The target is the phosphocarrier protein HPr.

Target sequence: MSTRTTTIAAASGLHARPAAMFVQAASKSGLAVTIGRPGETPVDARSILSVMGLGAKFGETVELSAEGDNADEVLDTLVANLQTDPEA

Starting antibody Fv (heavy chain H: and light chain L:, each numbered sequentially; target residues take no prefix): VH: EVQLVQSGAEVKKPGSSVKVSCKASGGSLREFAISWVRQAPGQGLEWMGGIILLFDMENYAQKFQGRVTITADESTSTAYMELSSLRSEDTAVYYCARVSLEYYIGEIDSWGQGTLVTVSS VL: NFMLTQPHSVSESPGKTVTISCTRSSGNIGRNFVYWYQQRPGSAPTTVIYRDDERPSGVPDRFSGSIDSSSNSASLTISGLKTEDEADYYCQSNDAFELYWVFGGGTKLTVL

Co-folded model of the target and the binder:
């Protein structure tokens, strides 16, 4: 299992368009990716309803996890996604 | 399995408006999108617009901007599409479709039966 | 905005295989899912492929979908053609940043 931590760069947080972009990238990865606050039960990063329900805000720290042969590459891509504000 | 039941056929004069309803039975609209698609006689499918209640978002195809309004009433599980300033080329079958938000915005899990709107003098 | 281009019509004999193409005019087709719908005369469309290559329950495994990133296209392939496959077929995709959908122009499949 691979993990990464990062902060949410989108000014509106993981809401609506930023959430949709992140979920799309996670869904197209082919891996079961999870996202959550460190130390809390994570949610399925491929589920728009779960990611929106997480309610992660601008500047908040989140933890991503995945298993698989290319998990490190997938997680690096998803971290880069979260470090970009698509609404800026 | 959800069924989308649309309002009945309508005959309208040019310049008037039509409002088509789409009621979901056996399911909810809250965690879905509703897309509206039309098909003129002998033509292909044309996306008009849609609404996502969870995101409080709606969007419309540029062709219909300013003439179409899409709304939903979550308490009655009913979506509506209103098209104003009707022209003869707006004669078509109008479909609603419920869109899954699972994994990615985009897949239709149910189609309405269609509503024929005829615009004639 | 982008367009999805399909051939207007295709035909093939029963038992054979047909492929219907769907080419995206701009943006990478692989970044968004492609869906395929079948429509018989007088009926609402029904989904035959969702998320590029997945089949809904009840759709025969002779229906398959694929993506070719090099040609920026999707394909619907129907093997073992049957006369009941005669229908119009539409591809559909979206823009991940917008609630914005595009249908292909449709392909009439004739089974001779």
């Amino acid at each position: 299992m691979s993990t990464r931590t990062t902060t949410i760069a989108a000014a509106s947080g993981l809401h609506a368009r930023p959430a949709a972009m992140f979920v799309q990238a996670a869904s197209k990865s082919g891996l079961a990716v999870t996202i959550g606050r460190p130390g809390e039960t994570p949610v399925d990063a491929r589920s728009i309803l779960s990611v929106m329900g997480l309610g992660a805000k601008f500047g908040e720290t989140v933890e991503l996890s995945a298993e698989g042969d290319n998990a490190d590459e997938v997680l690096d891509t998803l971290v880069a996604n979260l470090q970009t504000d698509p609404e800026a | 399995e959800v069924q989308l039941v649309q309002s009945g056929a309508e005959v309208k004069k040019p310049g008037s408006s039509v409002k088509v309803s789409c009621k979901a039975s056996g399911g909810s609209l809250r965690e879905f999108a509703i897309s509206w698609v039309r098909q003129a006689p002998g033509q292909g499918l044309e996306w008009m617009g849609g609404i996502i209640l969870l995101f409080d978002m709606e969007n419309y195809a540029q062709k219909f901007q300013g003439r179409v309004t899409i709304t939903a009433d979550e308490s009655t599980s009913t979506a509506y599409m209103e098209l104003s300033s009707l022209r003869s080329e707006d004669t078509a079958v109008y479909y609603c479709a419920r869109v899954s938000l699972e994994y990615y915005i985009g897949e239709i899990d149910s189609w309405g039966q269609g509503t024929l709107v005829t615009v004639s003098s | 905005n982008f367009m999805l281009t399909q051939p207007h019509s295709v035909s093939e004999s029963p038992g054979k295989t047909v492929t219907i193409s769907c080419t995206r005019s701009s943006g990478n087709i692989g970044r968004n899912f492609v869906y395929w719908y079948q429509q018989r005369p007088g009926s609402a469309p029904t989904t035959v492929i969702y998320r590029d290559d997945e089949r809904p329950s009840g759709v025969p495994d002779r229906f398959s979908g694929s993506i070719d990133s090099s040609s920026n296209s999707a394909s619907l392939t129907i093997s073992g053609l049957k006369t009941e496959d005669e229908a119009d077929y539409y591809c559909q995709s979206n823009d991940a940043f917008e609630l914005y959908w595009v249908f292909g122009g449709g392909t009439k499949l004739t089974v001779l």

Every structure and binding effect described here is computed, not measured.

## Mutant 1

Problem: L:Gly30 in CDR-L1 makes a backbone hydrogen bond to the target's Lys28. L:Phe97 in CDR-L3 makes one to Arg17 and lies against Arg17 and Met21. What is the predicted binding outcome of L:G30E+L:F97Q?

Solution: No meaningful shift. Both backbone bonds survive, as such bonds often can when a side chain changes. L:Gln97 still rests on Met21, though no longer on Arg17. The starting design remains the reference, the best design so far and the base for each new mutant.

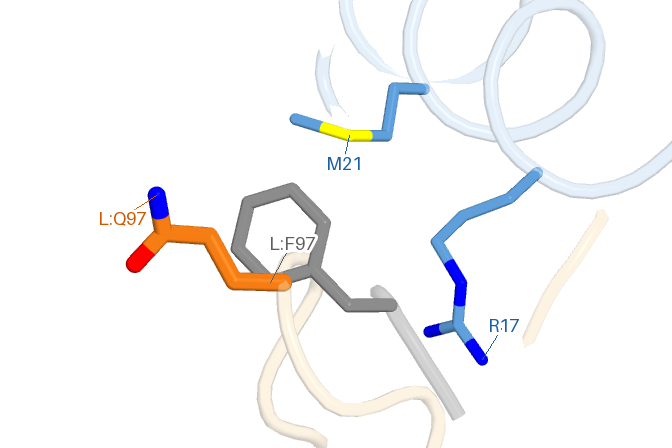
L:F97Q beside Arg17 and Met21, with the old side chain gray, the new one orange and target residues blue. Each close-up shows one of several predicted models, with close polar atoms joined by dashes; the text follows the consensus of the predictions, so the two can differ.

## Mutant 2

Problem: H:Leu101 in CDR-H3 only grazes Ile48. Would H:L101D be expected to help or hurt the interaction?

Solution: Hurt. The mutant cannot be placed reliably on the target, so its contacts are unknown. A plausible reason is that a carboxylate is costly to strip of water beside a hydrophobic residue. Leucine stays.

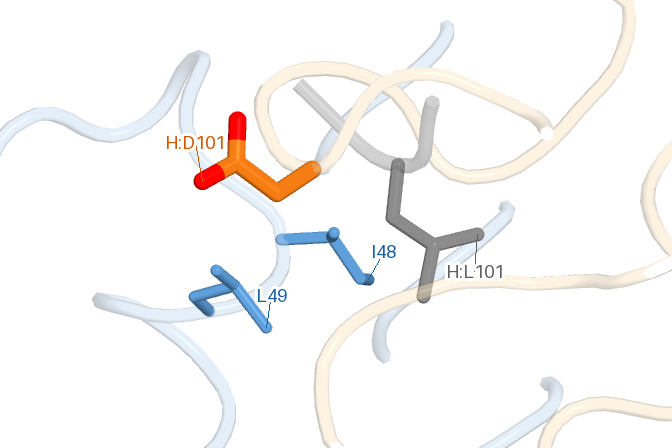
H:L101D, laid onto the reference pose, near Ile48 and Leu49.

## Mutant 3

Problem: H:Glu102 in CDR-H3 lightly touches Ser47. Is the H:E102Y mutant predicted to bind more strongly?

Solution: No, it appears comparable and is not kept. The tyrosine hydrogen-bonds to Asp44, leans on Ser47 and pairs its backbone with that of Ile48, while H:Tyr103 gains packing against Ser27 and H:Tyr104 against Ala20. However, H:Tyr104 loses its hold on Gln24, and H:Phe55 leaves Ala16. The gains and losses may cancel.

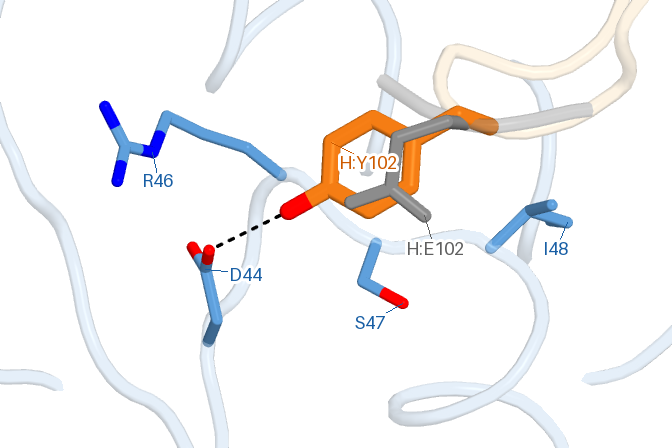
H:E102Y with Asp44, Arg46, Ser47 and Ile48.

## Mutant 4

Problem: L:Arg31 in CDR-L1 makes a backbone hydrogen bond to Gln24, and L:Asn94 in CDR-L3 has no stable target contact. How is predicted binding affected by L:R31D+L:N94Y?

Solution: Positively, and this mutant becomes the reference. L:Asp31 keeps the backbone bond, and L:Tyr94 brushes Gln24. Elsewhere, H:Ile105 settles against Ala20 and L:Phe97 against Pro86. A negative charge may suit the neighbourhood of Lys28 better than a positive one, but neither substitution can be credited alone.

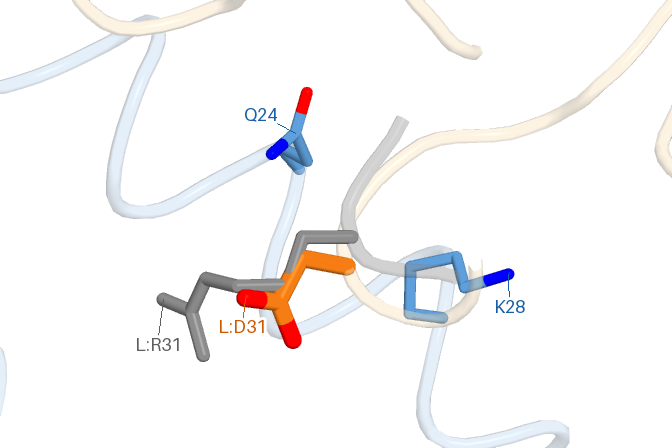
L:R31D near Gln24 and Lys28.

## Mutant 5

Problem: In CDR-H3, H:Glu102 now has a backbone hydrogen bond to Ser47, and H:Tyr104 rests against Gln24, as does L:Ala96 of CDR-L3. What is the computed outcome of H:E102G+H:Y104F+L:A96S?

Solution: A reduction in predicted binding, so the reference stands. H:Gly102 keeps the bond, L:Ser96 stays on Gln24, and H:Phe104 moves to Ser27. These contacts explain little. Glycine might loosen the loop, but the three effects cannot be separated here.

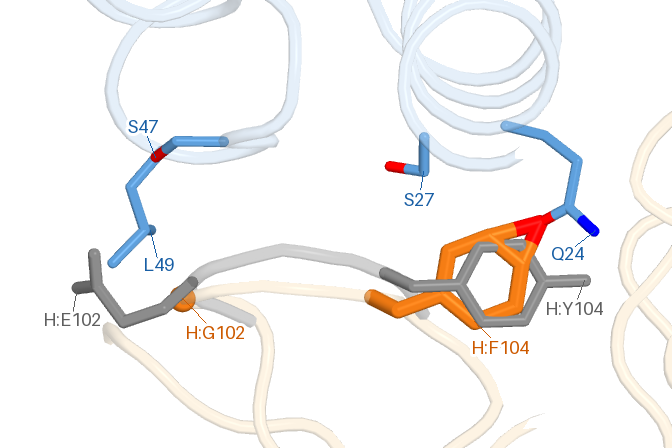
H:E102G+H:Y104F with Gln24, Ser27, Ser47 and Leu49.

## Mutant 6

Problem: H:Tyr104 lies against Gln24. Would removing just its hydroxyl, with H:Y104F, help or hurt the modelled interaction?

Solution: Neither, really. The ring covers Ala20, Val23 and Gln24, and H:Glu31 reaches Leu49, but H:Ile105 loses Ala20. The hydroxyl seems dispensable, which suggests that mutant 5 suffers from its other substitutions or from the combination. The reference is unchanged.

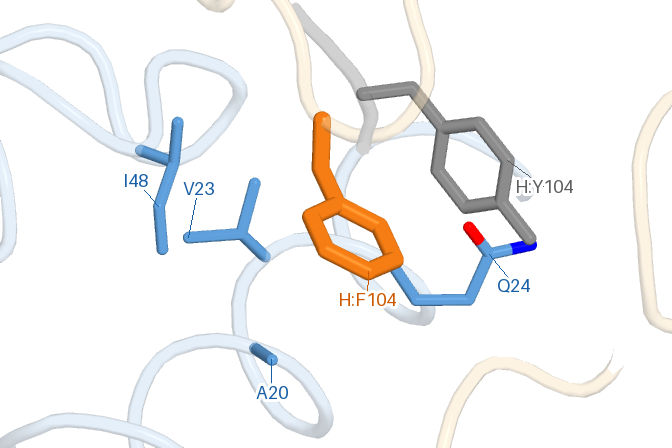
H:Y104F with Ala20, Val23, Gln24 and Ile48.

## Mutant 7

Problem: H:Ser28 in CDR-H1 makes no lasting contact with the target. Is the H:S28T mutant predicted to bind more strongly?

Solution: No, it looks much the same and is set aside. Threonine does not engage the target either, so its extra methyl group presumably has nothing to contribute.

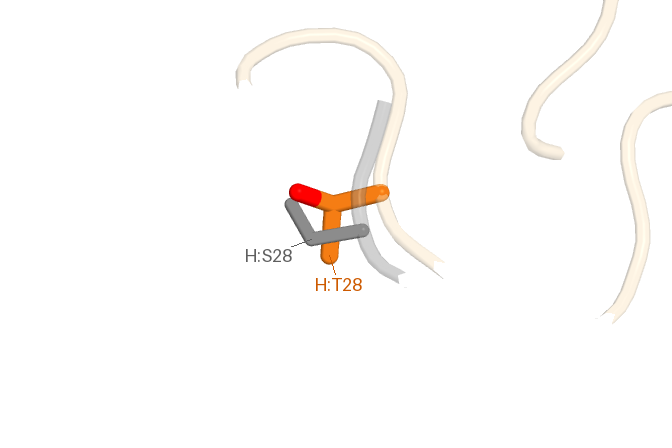
H:S28T, with no target residue close enough to draw.

## Mutant 8

Problem: L:Ala96 in CDR-L3 sits against Gln24. How is computed binding affected by L:A96K?

Solution: Negatively, and by a wide margin. The lysine only skims Gln24. H:Tyr103 trades its backbone bond to Ser27 for packing, L:Phe97 stops lying on Arg17, and H:Ile105 leaves Ala20. New contacts of H:Glu31 with Leu49 and H:Tyr104 with Ala20 do not compensate. A long, charged side chain probably fits poorly so close to the target helix. Alanine stays.

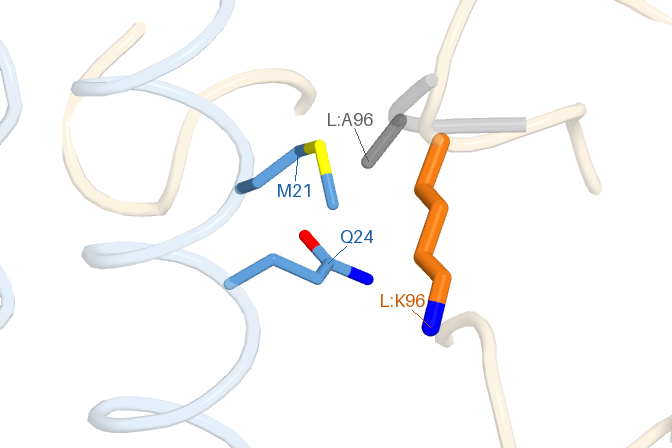
L:A96K beside Met21 and Gln24.

## Mutant 9

Problem: H:Tyr104 rests on Gln24, and L:Asn32 in CDR-L1 just reaches Gln24 and Lys28. What is the predicted binding outcome of H:Y104F+L:N32H?

Solution: A reduction, and the pair is not kept. H:Phe104 shifts to Ser27, while L:His32 touches Gln24 and Lys28 only faintly. H:Tyr103 loses both its backbone bond to Ser27 and its packing with Arg46, and H:Ile105 loses Ala20. Since H:Y104F alone is neutral, adding the histidine in this setting may unsettle CDR-H3.

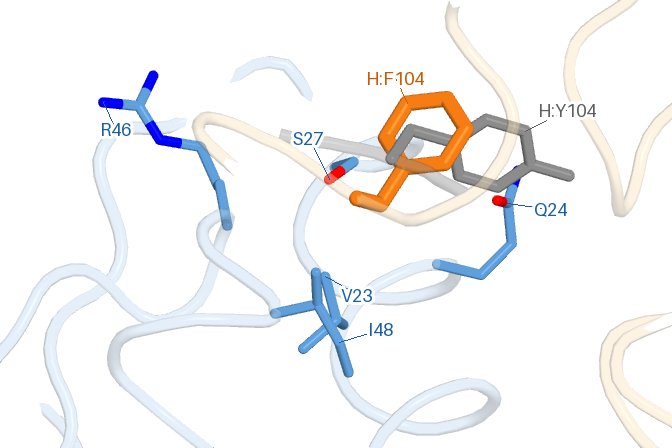
H:Y104F among Val23, Gln24, Ser27, Arg46 and Ile48.

## Mutant 10

Problem: H:Leu54 in CDR-H2 lies against Leu49 and Met52. In CDR-H3, H:Ser100 has no stable target contact and H:Tyr104 rests on Gln24. Would H:L54I+H:S100N+H:Y104F be expected to help or hurt the interaction?

Solution: Help, and all three substitutions enter the reference. Their own contacts are slight: H:Ile54 grazes His15, Ile48, Leu49 and Met52, H:Phe104 grazes Val23, Ser27 and Ile48, and H:Asn100 holds nothing steadily.

Nearby, H:Tyr103 gives up Ser27 and Arg46 for a backbone-to-backbone hydrogen bond with Ile48. L:Leu99 gains Arg17, and H:Ile105 loses Ala20. The benefit may come from a reseated CDR-H3, though no single substitution can claim it.

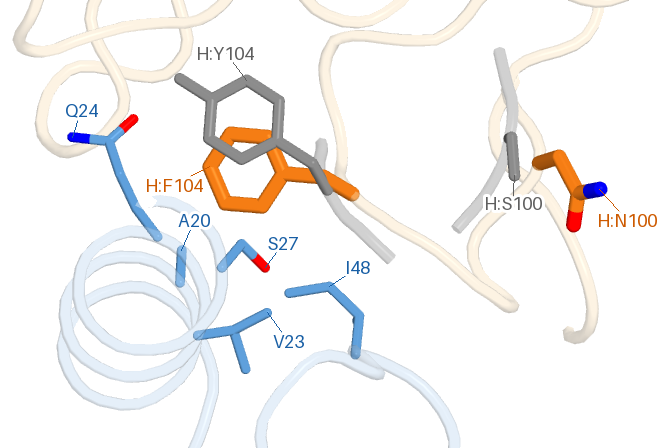
H:S100N+H:Y104F with Ala20, Val23, Gln24, Ser27 and Ile48.

## Mutant 11

Problem: L:Tyr100 in CDR-L3 has no persistent contact with the target. Is the L:Y100T mutant predicted to bind more strongly?

Solution: Yes, it appears to, and it becomes the reference. The threonine makes no steady contact either. Instead, H:Met57 comes to rest on Ala16 and Met52, H:Leu101 gains a backbone hydrogen bond to Ser47, and H:Phe55 leaves Ala16, Ala20 and Ile48. The effect is probably indirect, with the smaller side chain letting the heavy-chain loops settle differently.

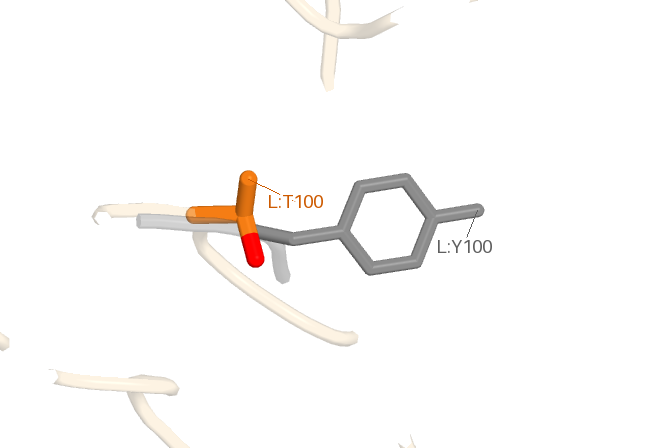
L:Y100T, with no target residue near enough to show.

## Mutant 12

Problem: In the current reference, L:Asn32 hydrogen-bonds to Gln24 and lies against it. How is predicted binding affected by L:N32H?

Solution: Positively, and the substitution is carried forward. Histidine keeps both interactions with Gln24 and adds a backbone hydrogen bond to Lys28, although L:Ala96 loses Gln24. The added bond may explain the gain. In mutant 9 the same histidine hardly reaches these residues, so its value seems to depend on how the surrounding loops position it.

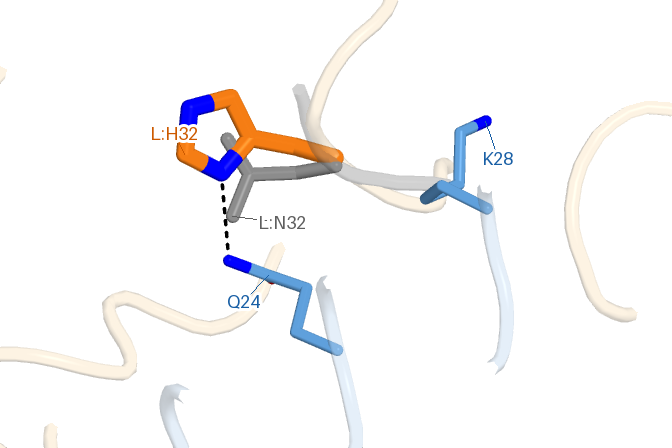
L:N32H beside Gln24 and Lys28.

## Mutant 13

Problem: L:His32 packs against Gln24, hydrogen-bonds to it and has a backbone bond to Lys28. What is the computed binding outcome of L:H32W?

Solution: A reduction, so histidine stays. Tryptophan still lies on Gln24 but loses both hydrogen bonds. H:Ile105 gains Val23 and L:Asp31 gains a backbone bond to Gln24, without making up the difference. The site likely prefers a compact polar side chain, such as histidine or asparagine, to a bulky indole.

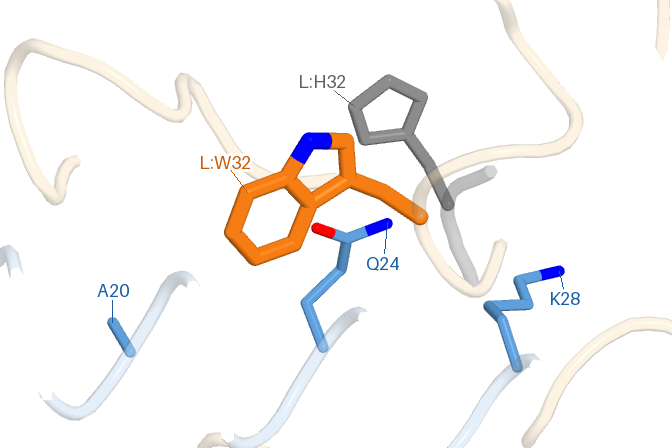
L:H32W with Ala20, Gln24 and Lys28.

## Mutant 14

Problem: H:Leu101 now nestles against Ile48 and Leu49 and pairs its backbone with that of Leu49. Would H:L101S help or hurt the modelled interaction?

Solution: Hurt, severely. Serine still contacts Leu49 but loses Ile48 and the backbone bond. CDR-H2 also rearranges: H:Phe55 moves from Leu49 and Gly53 to Ala16 and Ile48, H:Ile54 gains Leu49, and H:Met57 loses Ala16. Together with mutant 2, this suggests that the hydrophobic patch is poorly served by a short polar side chain. The reference stands.

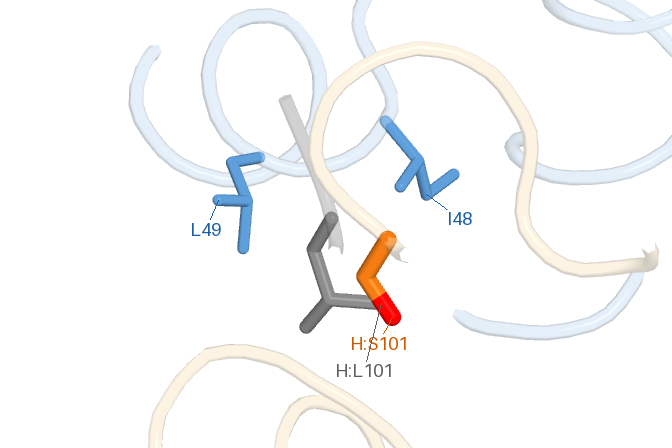
H:L101S beside Ile48 and Leu49.

## Mutant 15

Problem: H:Leu101 covers Ile48 and Leu49 and bonds to the Leu49 backbone. H:Tyr103 pairs backbones with Ile48, and L:Gly30 has a backbone bond to Lys28. Is H:L101Y+H:Y103A+L:G30P predicted to bind more strongly?

Solution: No, it appears to bind far more weakly and is dropped. L:Pro30 keeps its bond and H:Tyr101 still covers Ile48 and Leu49, but both CDR-H3 backbone pairings vanish. H:Ala103 merely brushes Val23, Ser27 and the stretch from Arg46 to Ile48. Packing is also lost between H:Glu31 and Leu49, H:Phe104 and Val23, and L:His32 and Gln24. Covering the patch may be insufficient without backbone alignment, though the blame cannot be assigned to one substitution.

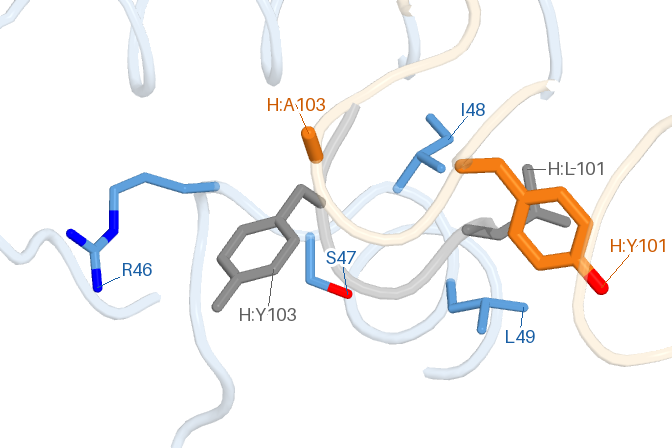
H:L101Y+H:Y103A with Arg46, Ser47, Ile48 and Leu49.

## The final design

The best design is mutant 12, predicted to bind far better than the start. It carries H:L54I+H:S100N+H:Y104F and L:R31D+L:N32H+L:N94Y+L:Y100T.

Final sequence: VH: EVQLVQSGAEVKKPGSSVKVSCKASGGSLREFAISWVRQAPGQGLEWMGGIILIFDMENYAQKFQGRVTITADESTSTAYMELSSLRSEDTAVYYCARVNLEYFIGEIDSWGQGTLVTVSS VL: NFMLTQPHSVSESPGKTVTISCTRSSGNIGDHFVYWYQQRPGSAPTTVIYRDDERPSGVPDRFSGSIDSSSNSASLTISGLKTEDEADYYCQSYDAFELTWVFGGGTKLTVL

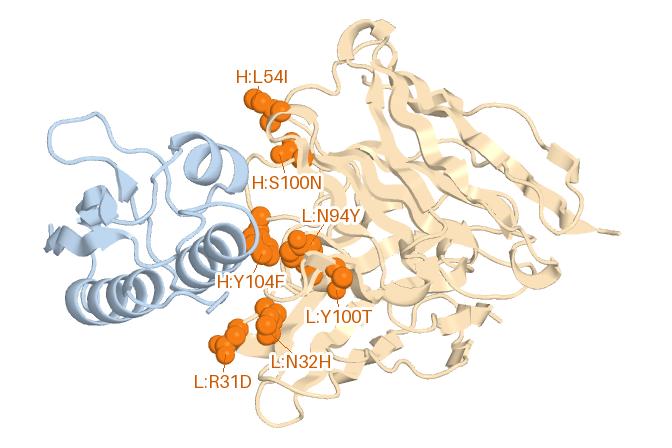
The final complex, with the target pale blue, the binder pale orange and side chains that differ from the start as orange spheres.

## What HPr wants from a binder

The predictions favor hydrophobic cover from the heavy chain: H:Leu101 on Ile48 and Leu49, H:Ile105 on Ile48, and H:Phe55 and H:Met57 around Met52. Alongside it, H:Leu101, H:Glu102 and H:Tyr103 make backbone hydrogen bonds along Ser47 to Leu49. H:Phe104 lays a ring over Ala20, Val23 and Gln24 and appears to need no hydroxyl.

On the light chain, they favor compact, polar L:His32 at Gln24 and Lys28, and small L:Ala96 against the helix. Lys28 is further held by a salt bridge from L:Asp52, a backbone bond from L:Gly30 and packing from L:Phe33, while L:Phe97 and L:Leu99 lie against Arg17.

The predictions disfavor short polar or acidic replacements for H:Leu101, lysine for L:Ala96, tryptophan for L:His32, and changes that break the CDR-H3 backbone pairing. They can also reward a change away from direct contact, such as L:Y100T, so a substitution is best judged by what happens across the whole interface.